The target is an Hpt domain-containing protein from Halomonas alkaliantarctica.

Target sequence: MNTPTLSAFTMTELLDTSTLAAMRETLGEEMCRELIERFLERLNARHRRMSQSLARKDRCDLAEAAHAMKGAASTMGCIGLAGIATVLERQAHSASLETLYSHIEELTLLSEQTQRMLVQQGYICSLHA

Starting binder: VIEVSEEDLRKLVEELQELYSLYLKVVEESRRSGNIPEGREKVRRFARLFRRMLRNFEESQRQ

Here is the predicted structure of the unmutated complex.
């Protein structure tokens, strides 16, 4: 992984544009947006579950939520998120809690940047949260 | 070879279920328009999209 500044990810680090373009071309803009918004709702729920699991020191539940996020993000072409979810899954049982909290902070940043890029590329209309 | 557990398969189905519902709407709209060649082309494009997304999932499982 390149080591850019925490606020500077490129589009190709965050998104599989071929998958997203195929989605938009196949479904049309309205249906594609609906699919992506539902994915983001589930992403947010998984993010909360991971944070809660870590707060409880429940490494097994953390790994399960990270595993789910990895699969979902990869399927939808959110490769930055898939990457951090992979790290969290692999390290859930072995890393220090401090390291895991750092990974959760990175997940939060990547989630925000991924959503901003989806807006910028026209896949969703706006972010309010 | 994909090493996908039953639980992973259920999670994949959850992510793709909404896409399948959208596909059914597309098929119905195509039938209503009466353009059979266009409807078949849309089905082929949907099939390609599903295969791409499945491949993405499979690759994630190898990491």
């Amino acid at each position: 992984m390149n080591t850019p500044t925490l606020s500077a990810f490129t589009m190709t680090e965050l998104l599989d544009t071929s998958t997203l373009a195929a989605m938009r071309e196949t479904l049309g803009e309205e249906m594609c947006r609906e699919l992506i918004e539902r994915f983001l709702e589930r992403l947010n729920a998984r993010h909360r579950r991971m944070s809660q699991s870590l707060a409880r020191k429940d490494r097994c539940d953390l790994a399960e939520a990270a595993h789910a996020m990895k699969g979902a993000a990869s399927t939808m072409g959110c490769i930055g998120l898939a990457g951090i979810a992979t790290v969290l899954e692999r390290q859930a049982h072995s890393a220090s809690l401090e390291t895991l909290y750092s990974h959760i902070e990175e997940l939060t940043l990547l989630s925000e940047q991924t959503q901003r890029m989806l807006v910028q590329q026209g896949y969703i209309c706006s972010l309010h949260a | 070879v994909i090493e996908v557990s039953e639980e992973d398969l259920r999670k994949l189905v959850e992510e793709l279920q909404e896409l399948y519902s959208l596909y059914l709407k597309v098929v119905e709209e195509s039938r209503r328009s009466g353009n059979i060649p266009e409807g078949r082309e849309k089905v082929r494009r949907f099939a390609r999209l599903f295969r791409r997304m499945l491949r993405n999932f499979e690759e994630s499982q190898r990491q």

Every structure and binding outcome here comes from computation, and nothing has been measured.

## L19F and K25R

Does a mutant with the binder replacements L19F and K25R gain or lose predicted affinity? It loses affinity. In the parent, our starting binder, L19 rests against the target's L27 and L35, whereas the bulkier F19 keeps only L35. R25 leans more fully on the target's M31 than lysine does. A poorer fit at 19 may outweigh that gain, and the parent stays.

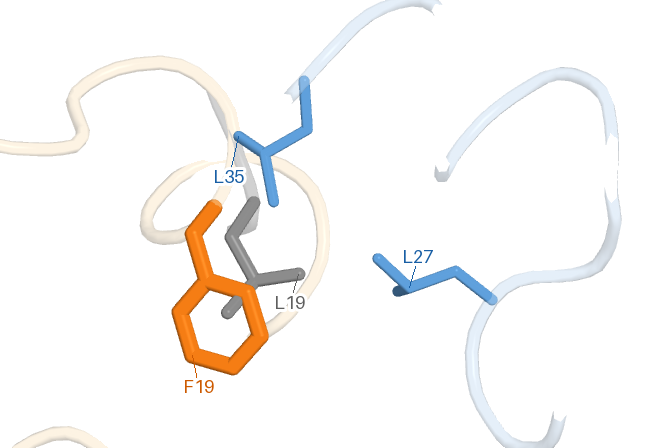
L19F beside the target's L27 and L35, with the old side chain gray, the new one orange and target residues blue. Each close-up shows one of several predicted models, with close polar atoms joined by dashes; some don't hold up in repeat predictions, and the text doesn't count them.

## L12K and Q63F

Would L12K with Q63F change how the binder is predicted to bind? Yes, it binds far more weakly, and the model cannot place it reliably. The parent's L12 only grazes the target's T75, while the terminal Q63 makes a backbone hydrogen bond to target R90. Lysine might disrupt a greasy spot in the binder's first helix, but either replacement could be responsible.

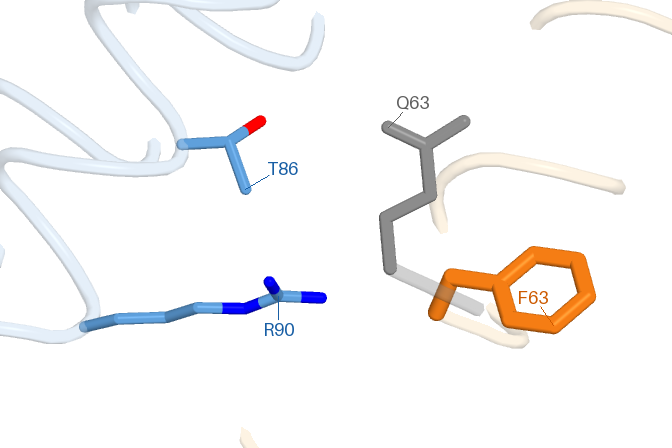
Q63F laid onto the parent's pose, near the target's T86 and R90.

## F46N and Q63E

Is the F46N, Q63E mutant predicted to be a stronger binder than the parent, or a weaker one? A much weaker one, with no dependable docking position. F46, on the second helix, covers the target's T26 and L27, and a small, polar asparagine probably cannot do the same. The new acid at 63, near target R90, may also play a part.

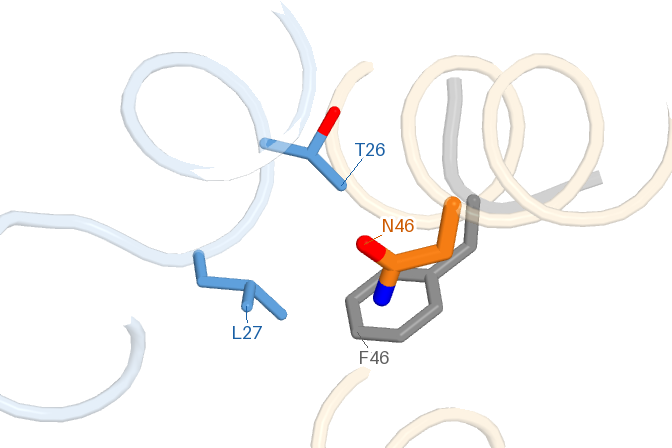
F46N overlaid on the parent's pose, with the target's T26 and L27.

## E15M and F57Y

Gain, loss or no change from E15M and F57Y? A large predicted loss, leaving the binder's position uncertain. The parent's E15 forms salt bridges with the target's R42 and R46, which methionine cannot do. F57 lies against target G71, where tyrosine's extra hydroxyl might be hard to accommodate. This mutant cannot separate the two effects.

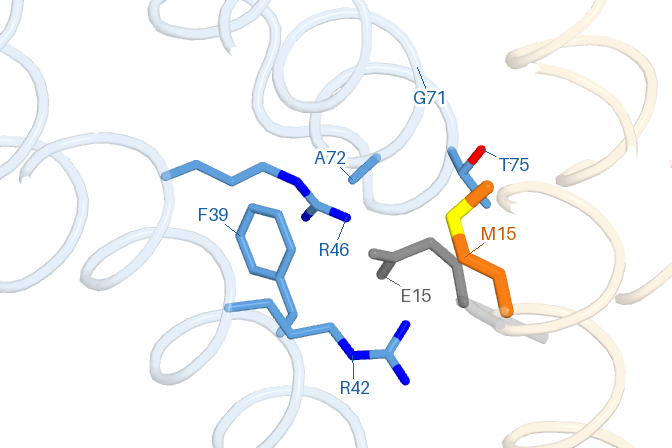
E15M among the target's F39, R42, R46, G71, A72 and T75.

## K11E, G39L and S60A

Imagine a binder that differs from the parent only by K11E, G39L and S60A. How would its predicted affinity compare? It is higher, and this mutant becomes the parent.

K11 rests on the target's A68, while E11 just brushes A68 and R46. A60 gives up serine's backbone hydrogen bond to target K70, and position 39 has no consistent target contact either way. Elsewhere, binder L22 and V26 pick up target E34 and L27 respectively, while E15 loses its bridge to target R46 and F46 loses target L27.

These contacts offer no clear explanation. An acid may suit the nearby arginines better than lysine, and leucine and alanine may stabilize the second helix, since both favor helices more than the residues they replace.

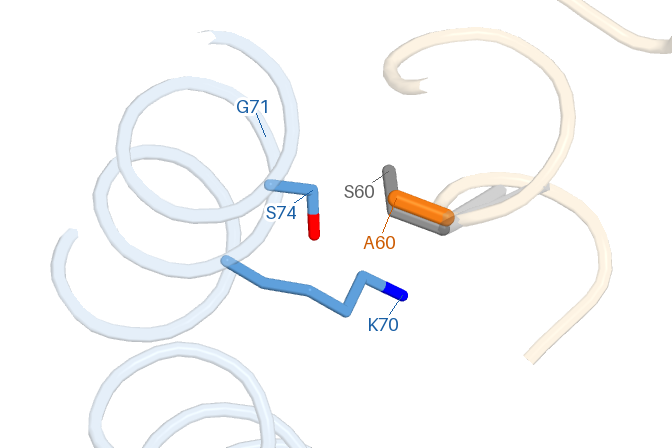
S60A next to the target's K70, G71 and S74.

## E18R, L19S and L49Q

Do E18R, L19S and L49Q together favor binding or disfavor it? They strongly disfavor it in the prediction, which finds no convincing complex. The parent's E18 touches the target's R38 and pairs with R42, so arginine would bring like charges together. L19 meets target L27, and L49 sits on target A22, M23 and T26. Making both leucines polar probably weakens the hydrophobic contact of both helices.

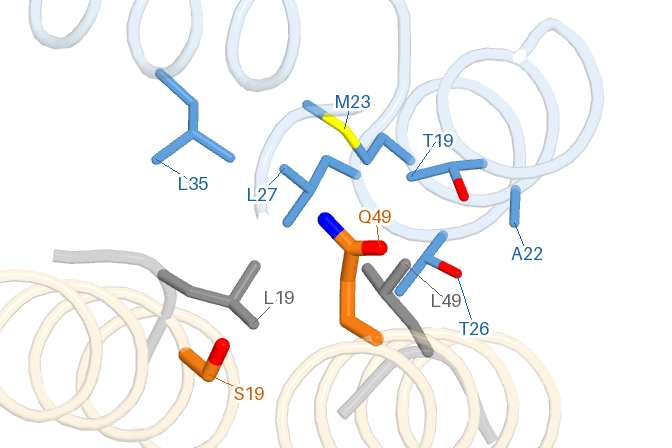
L49Q and L19S laid onto the parent's pose, facing the target's T19, A22, M23, T26, L27 and L35.

## L49T and N56V

Does predicted affinity rise or fall with L49T and N56V? It falls sharply, and the binding arrangement becomes unreliable. Threonine is shorter and more polar than the leucine covering the target's A22, M23 and T26. Valine's side chain cannot supply N56's hydrogen bond to target T19. Both also branch close to the backbone, which may strain the helix.

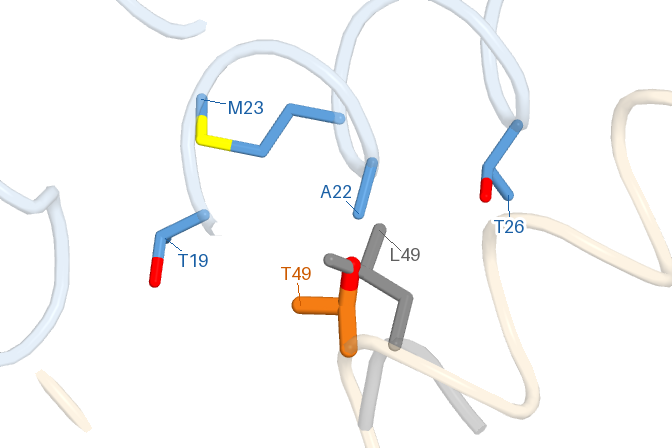
L49T overlaid on the parent's pose, beside the target's T19, A22, M23 and T26.

## D8F and R52K

Would D8F and R52K make any difference to modelled binding? Yes, it is far weaker, with no trustworthy placement. D8 hydrogen-bonds to the target's H67, and R52 lies along target S18 and T19. Phenylalanine may be too bulky at 8, or lysine, despite keeping the charge, may be a poor substitute for arginine's broad, flat tip.

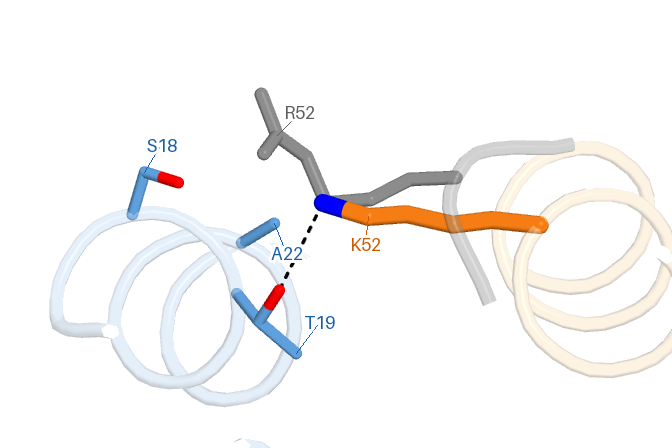
R52K near the target's S18, T19 and A22.

## L19A and F46H

Stronger or weaker: which describes the L19A, F46H mutant? It is predicted to be much weaker, and its position on the target is unresolved. In the parent, L19 touches target L27 and F46 touches target T26. Alanine removes most of one side chain and histidine makes the other more polar, plausibly leaving this stretch of target poorly covered.

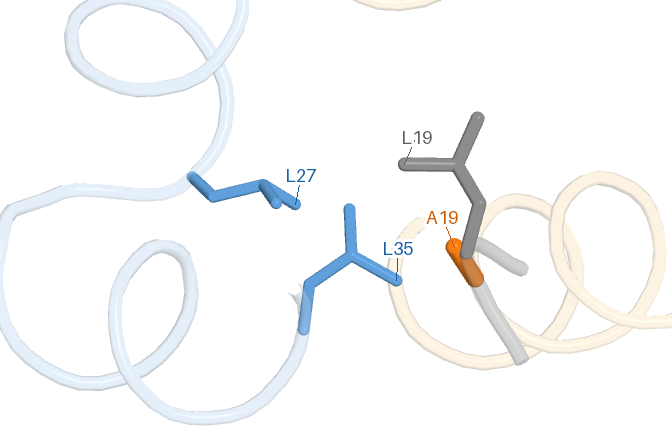
L19A laid onto the parent's pose, with the target's L27 and L35.

## E11A, K25L and A60Q

Do E11A, K25L and A60Q bring a gain, a loss or no change? A large computed loss, without a credible bound structure. The parent's E11 lightly touches the target's R46 and A68, and A60 skims K70 and S74. K25 rests on target M31 but lies near the like-charged R38, so leucine looks reasonable there. The contacts do not explain a drop this big.

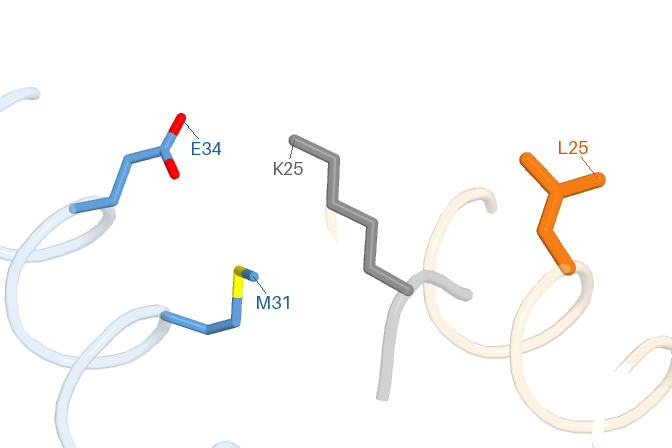
K25L overlaid on the parent's pose, near the target's M31 and E34.

## E15Y, L19F and Q63M

Suppose the parent carries E15Y, L19F and Q63M. Where does its predicted affinity land? Lower. Y15 trades a salt bridge with the target's R42 for contact with A72. F19 only grazes target L27, and binder L22 loses target E34. M63 does settle against target K70 and T86, with a backbone hydrogen bond to R90. Both mutants carrying F19 lose ground at L27, suggesting that leucine fits better.

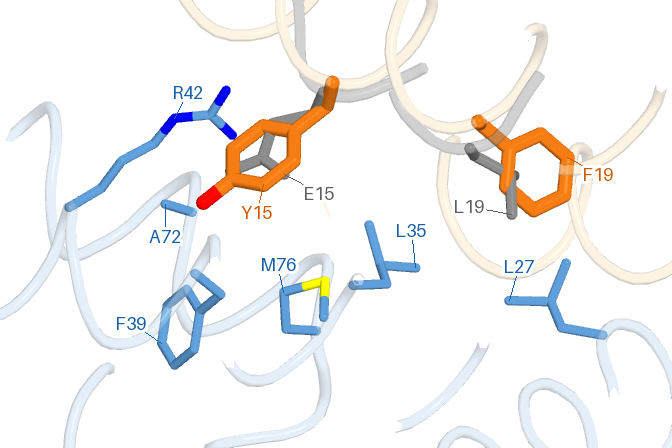
E15Y and L19F with the target's L27, L35, F39, R42, A72 and M76.

## E11T and E15L

Do E11T and E15L help or hinder? They greatly hinder predicted binding, and the model settles on no firm arrangement. E11 lies near the target's R46, and E15 pairs with R42. Removing both acids beside these arginines may cost too much electrostatic attraction, though leucine's shape could also matter.

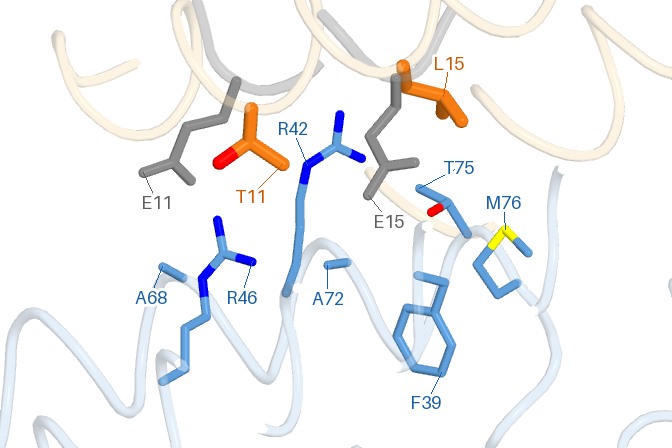
E15L and E11T beside the target's F39, R42, R46, A68, A72, T75 and M76.

## E18F and Q61M

Does the E18F, Q61M mutant gain or lose affinity? It is predicted to gain, and it becomes the parent. F18 keeps contact with the target's R38 and adds L35. It gives up the salt bridge to target R42, but binder E14 now makes one instead. M61 rests on target H67, which glutamine only brushes. The likely benefit is more nonpolar contact with R42 still paired, though neither replacement is tested alone.

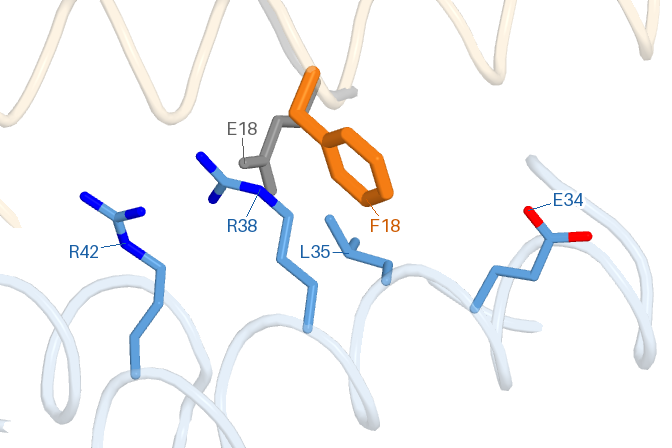
E18F among the target's E34, L35, R38 and R42.

## L22H and R62A

Would L22H with R62A alter predicted binding? Yes, it becomes far weaker, and no reliable complex emerges. L22 nestles among the target's M31, E34 and L35, while R62 has no lasting target contact. That makes the polar histidine, entering a largely greasy patch, the likelier cause.

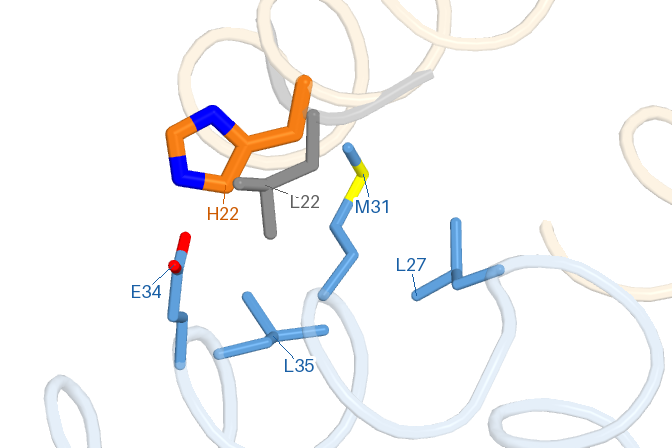
L22H facing the target's L27, M31, E34 and L35.

## D8A and E15I

Do D8A and E15I make a stronger binder or a weaker one? A much stronger one in the prediction, and both are carried forward. I15 exchanges a salt bridge, in this parent with the target's R38, for contact with A72, T75 and M76. A8 loses the hydrogen bond to target H67, but binder S5 now bonds to H67 through the backbone. Binder E7 also gains a salt bridge to target R46 and contact with A68.

Isoleucine seems to fill a nonpolar patch while other acids serve the arginines. Greasiness alone is not the explanation, since methionine, tyrosine and leucine at 15 all appear in mutants predicted to be weaker. Isoleucine's shape, the small alanine at 8 or the different parent could account for the contrast.

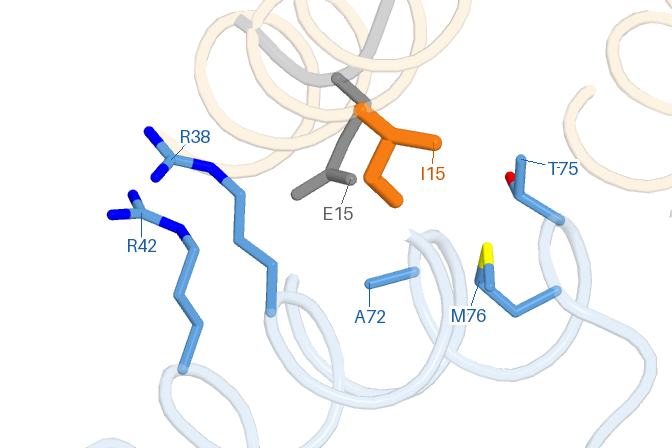
E15I with the target's R38, R42, A72, T75 and M76.

## F18L and M61F

Gain, loss or no change from F18L and M61F? Essentially no predicted change, so the parent stays. L18 keeps the target's L35 and R38 but loses E34, and F61 extends from target H67 onto K70 and G71. Meanwhile, binder L19 loses target L35, and A60 loses its contact and backbone hydrogen bond with target K70. The gains and losses may simply cancel.

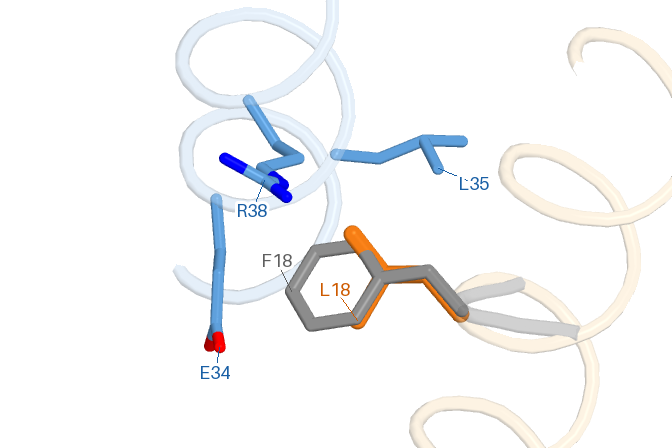
F18L beside the target's E34, L35 and R38.

## V4I, E14G and L22H

Picture the parent with V4I, E14G and L22H. How does its expected affinity compare? It is lower. Either residue at 4 only skims the target's H67. G14 forfeits the salt bridges to target R38 and R42, and glycine tends to loosen a helix. H22 keeps target L27 and M31 but loses E34 and L35. Binder L19 and A60 also lose contact with target L35 and K70 respectively. Positions 14 and 22 are both plausible causes.

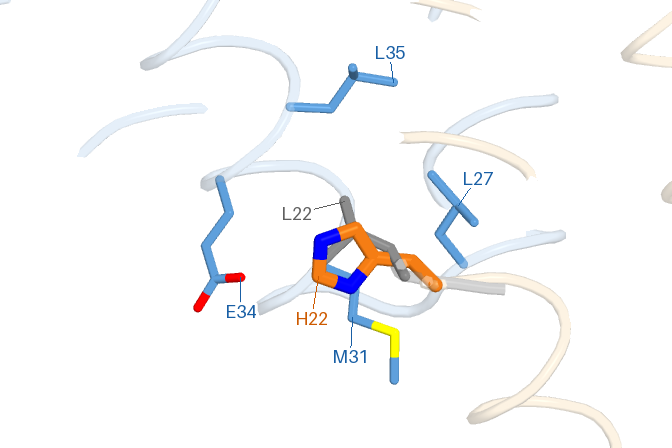
L22H near the target's L27, M31, E34 and L35.

## L22H and R62A on a different parent

Do L22H and R62A favor or disfavor binding now that A8 and I15 are present? They still disfavor predicted binding, though less severely. H22 hydrogen-bonds to the backbone of target L27 but again loses E34 and L35, and position 62 stays out of steady contact. Neighbors shift too, with binder I15 losing target A72 and F18 gaining target M31. The new hydrogen bond apparently cannot make up for leucine's fit.

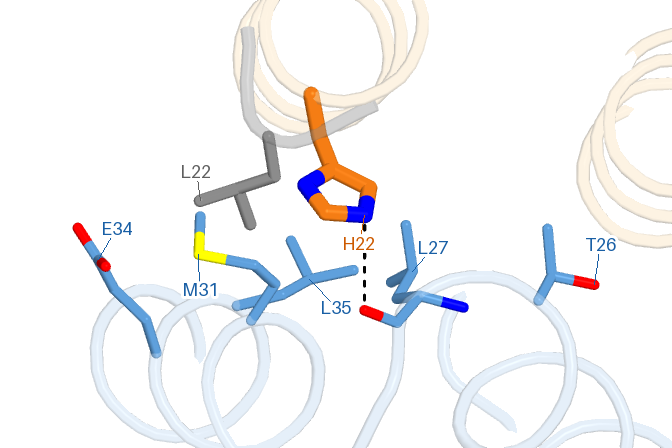
L22H with the target's T26, L27, M31, E34 and L35.

## What this target wants

The best design carries D8A, K11E, E15I, E18F, G39L, S60A and Q61M. It has a confidently modelled interface and is predicted to bind far better than the starting binder.

Final binder: VIEVSEEALRELVEILQFLYSLYLKVVEESRRSGNIPELREKVRRFARLFRRMLRNFEEAMRQ

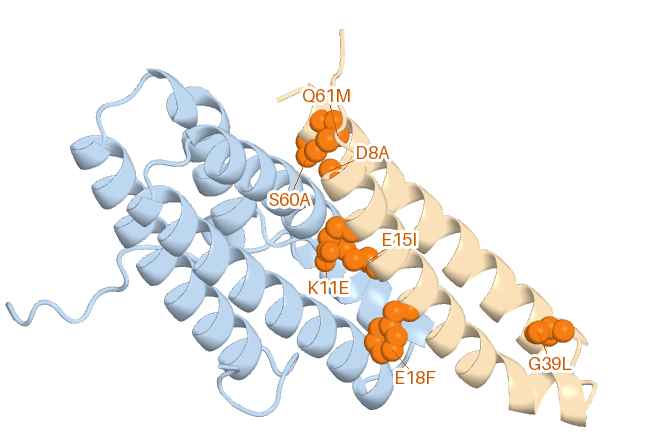
The whole final complex, with the target pale blue, the binder pale orange and the side chains that differ from the start as orange spheres.

On the binder's first helix, the predictions favor a hydrophobic strip. I15 meets the target's A72, T75 and M76, while F18, L19, L22 and V26 cover the patch around target L27, M31 and L35. Alongside it, the acids E7, E11 and E14 pair with the target's arginines R38, R42, R46 and R49.

On the second helix, they favor keeping F46 and L49 over the target's A22, M23 and T26, with R52 and the hydrogen-bonding N56 at target T19. Binder M53, F57 and M61 continue the nonpolar contact across target T75, G71 and H67. Positions 18 and 61 seem to allow some latitude, as leucine and phenylalanine there do about as well together.

The predictions argue against polar residues at binder positions 19, 22, 46 and 49, a much larger or smaller residue at 19, and stripping acids from beside the target's arginines with none to take over. Every mutant combines replacements, so each single-position preference remains an inference.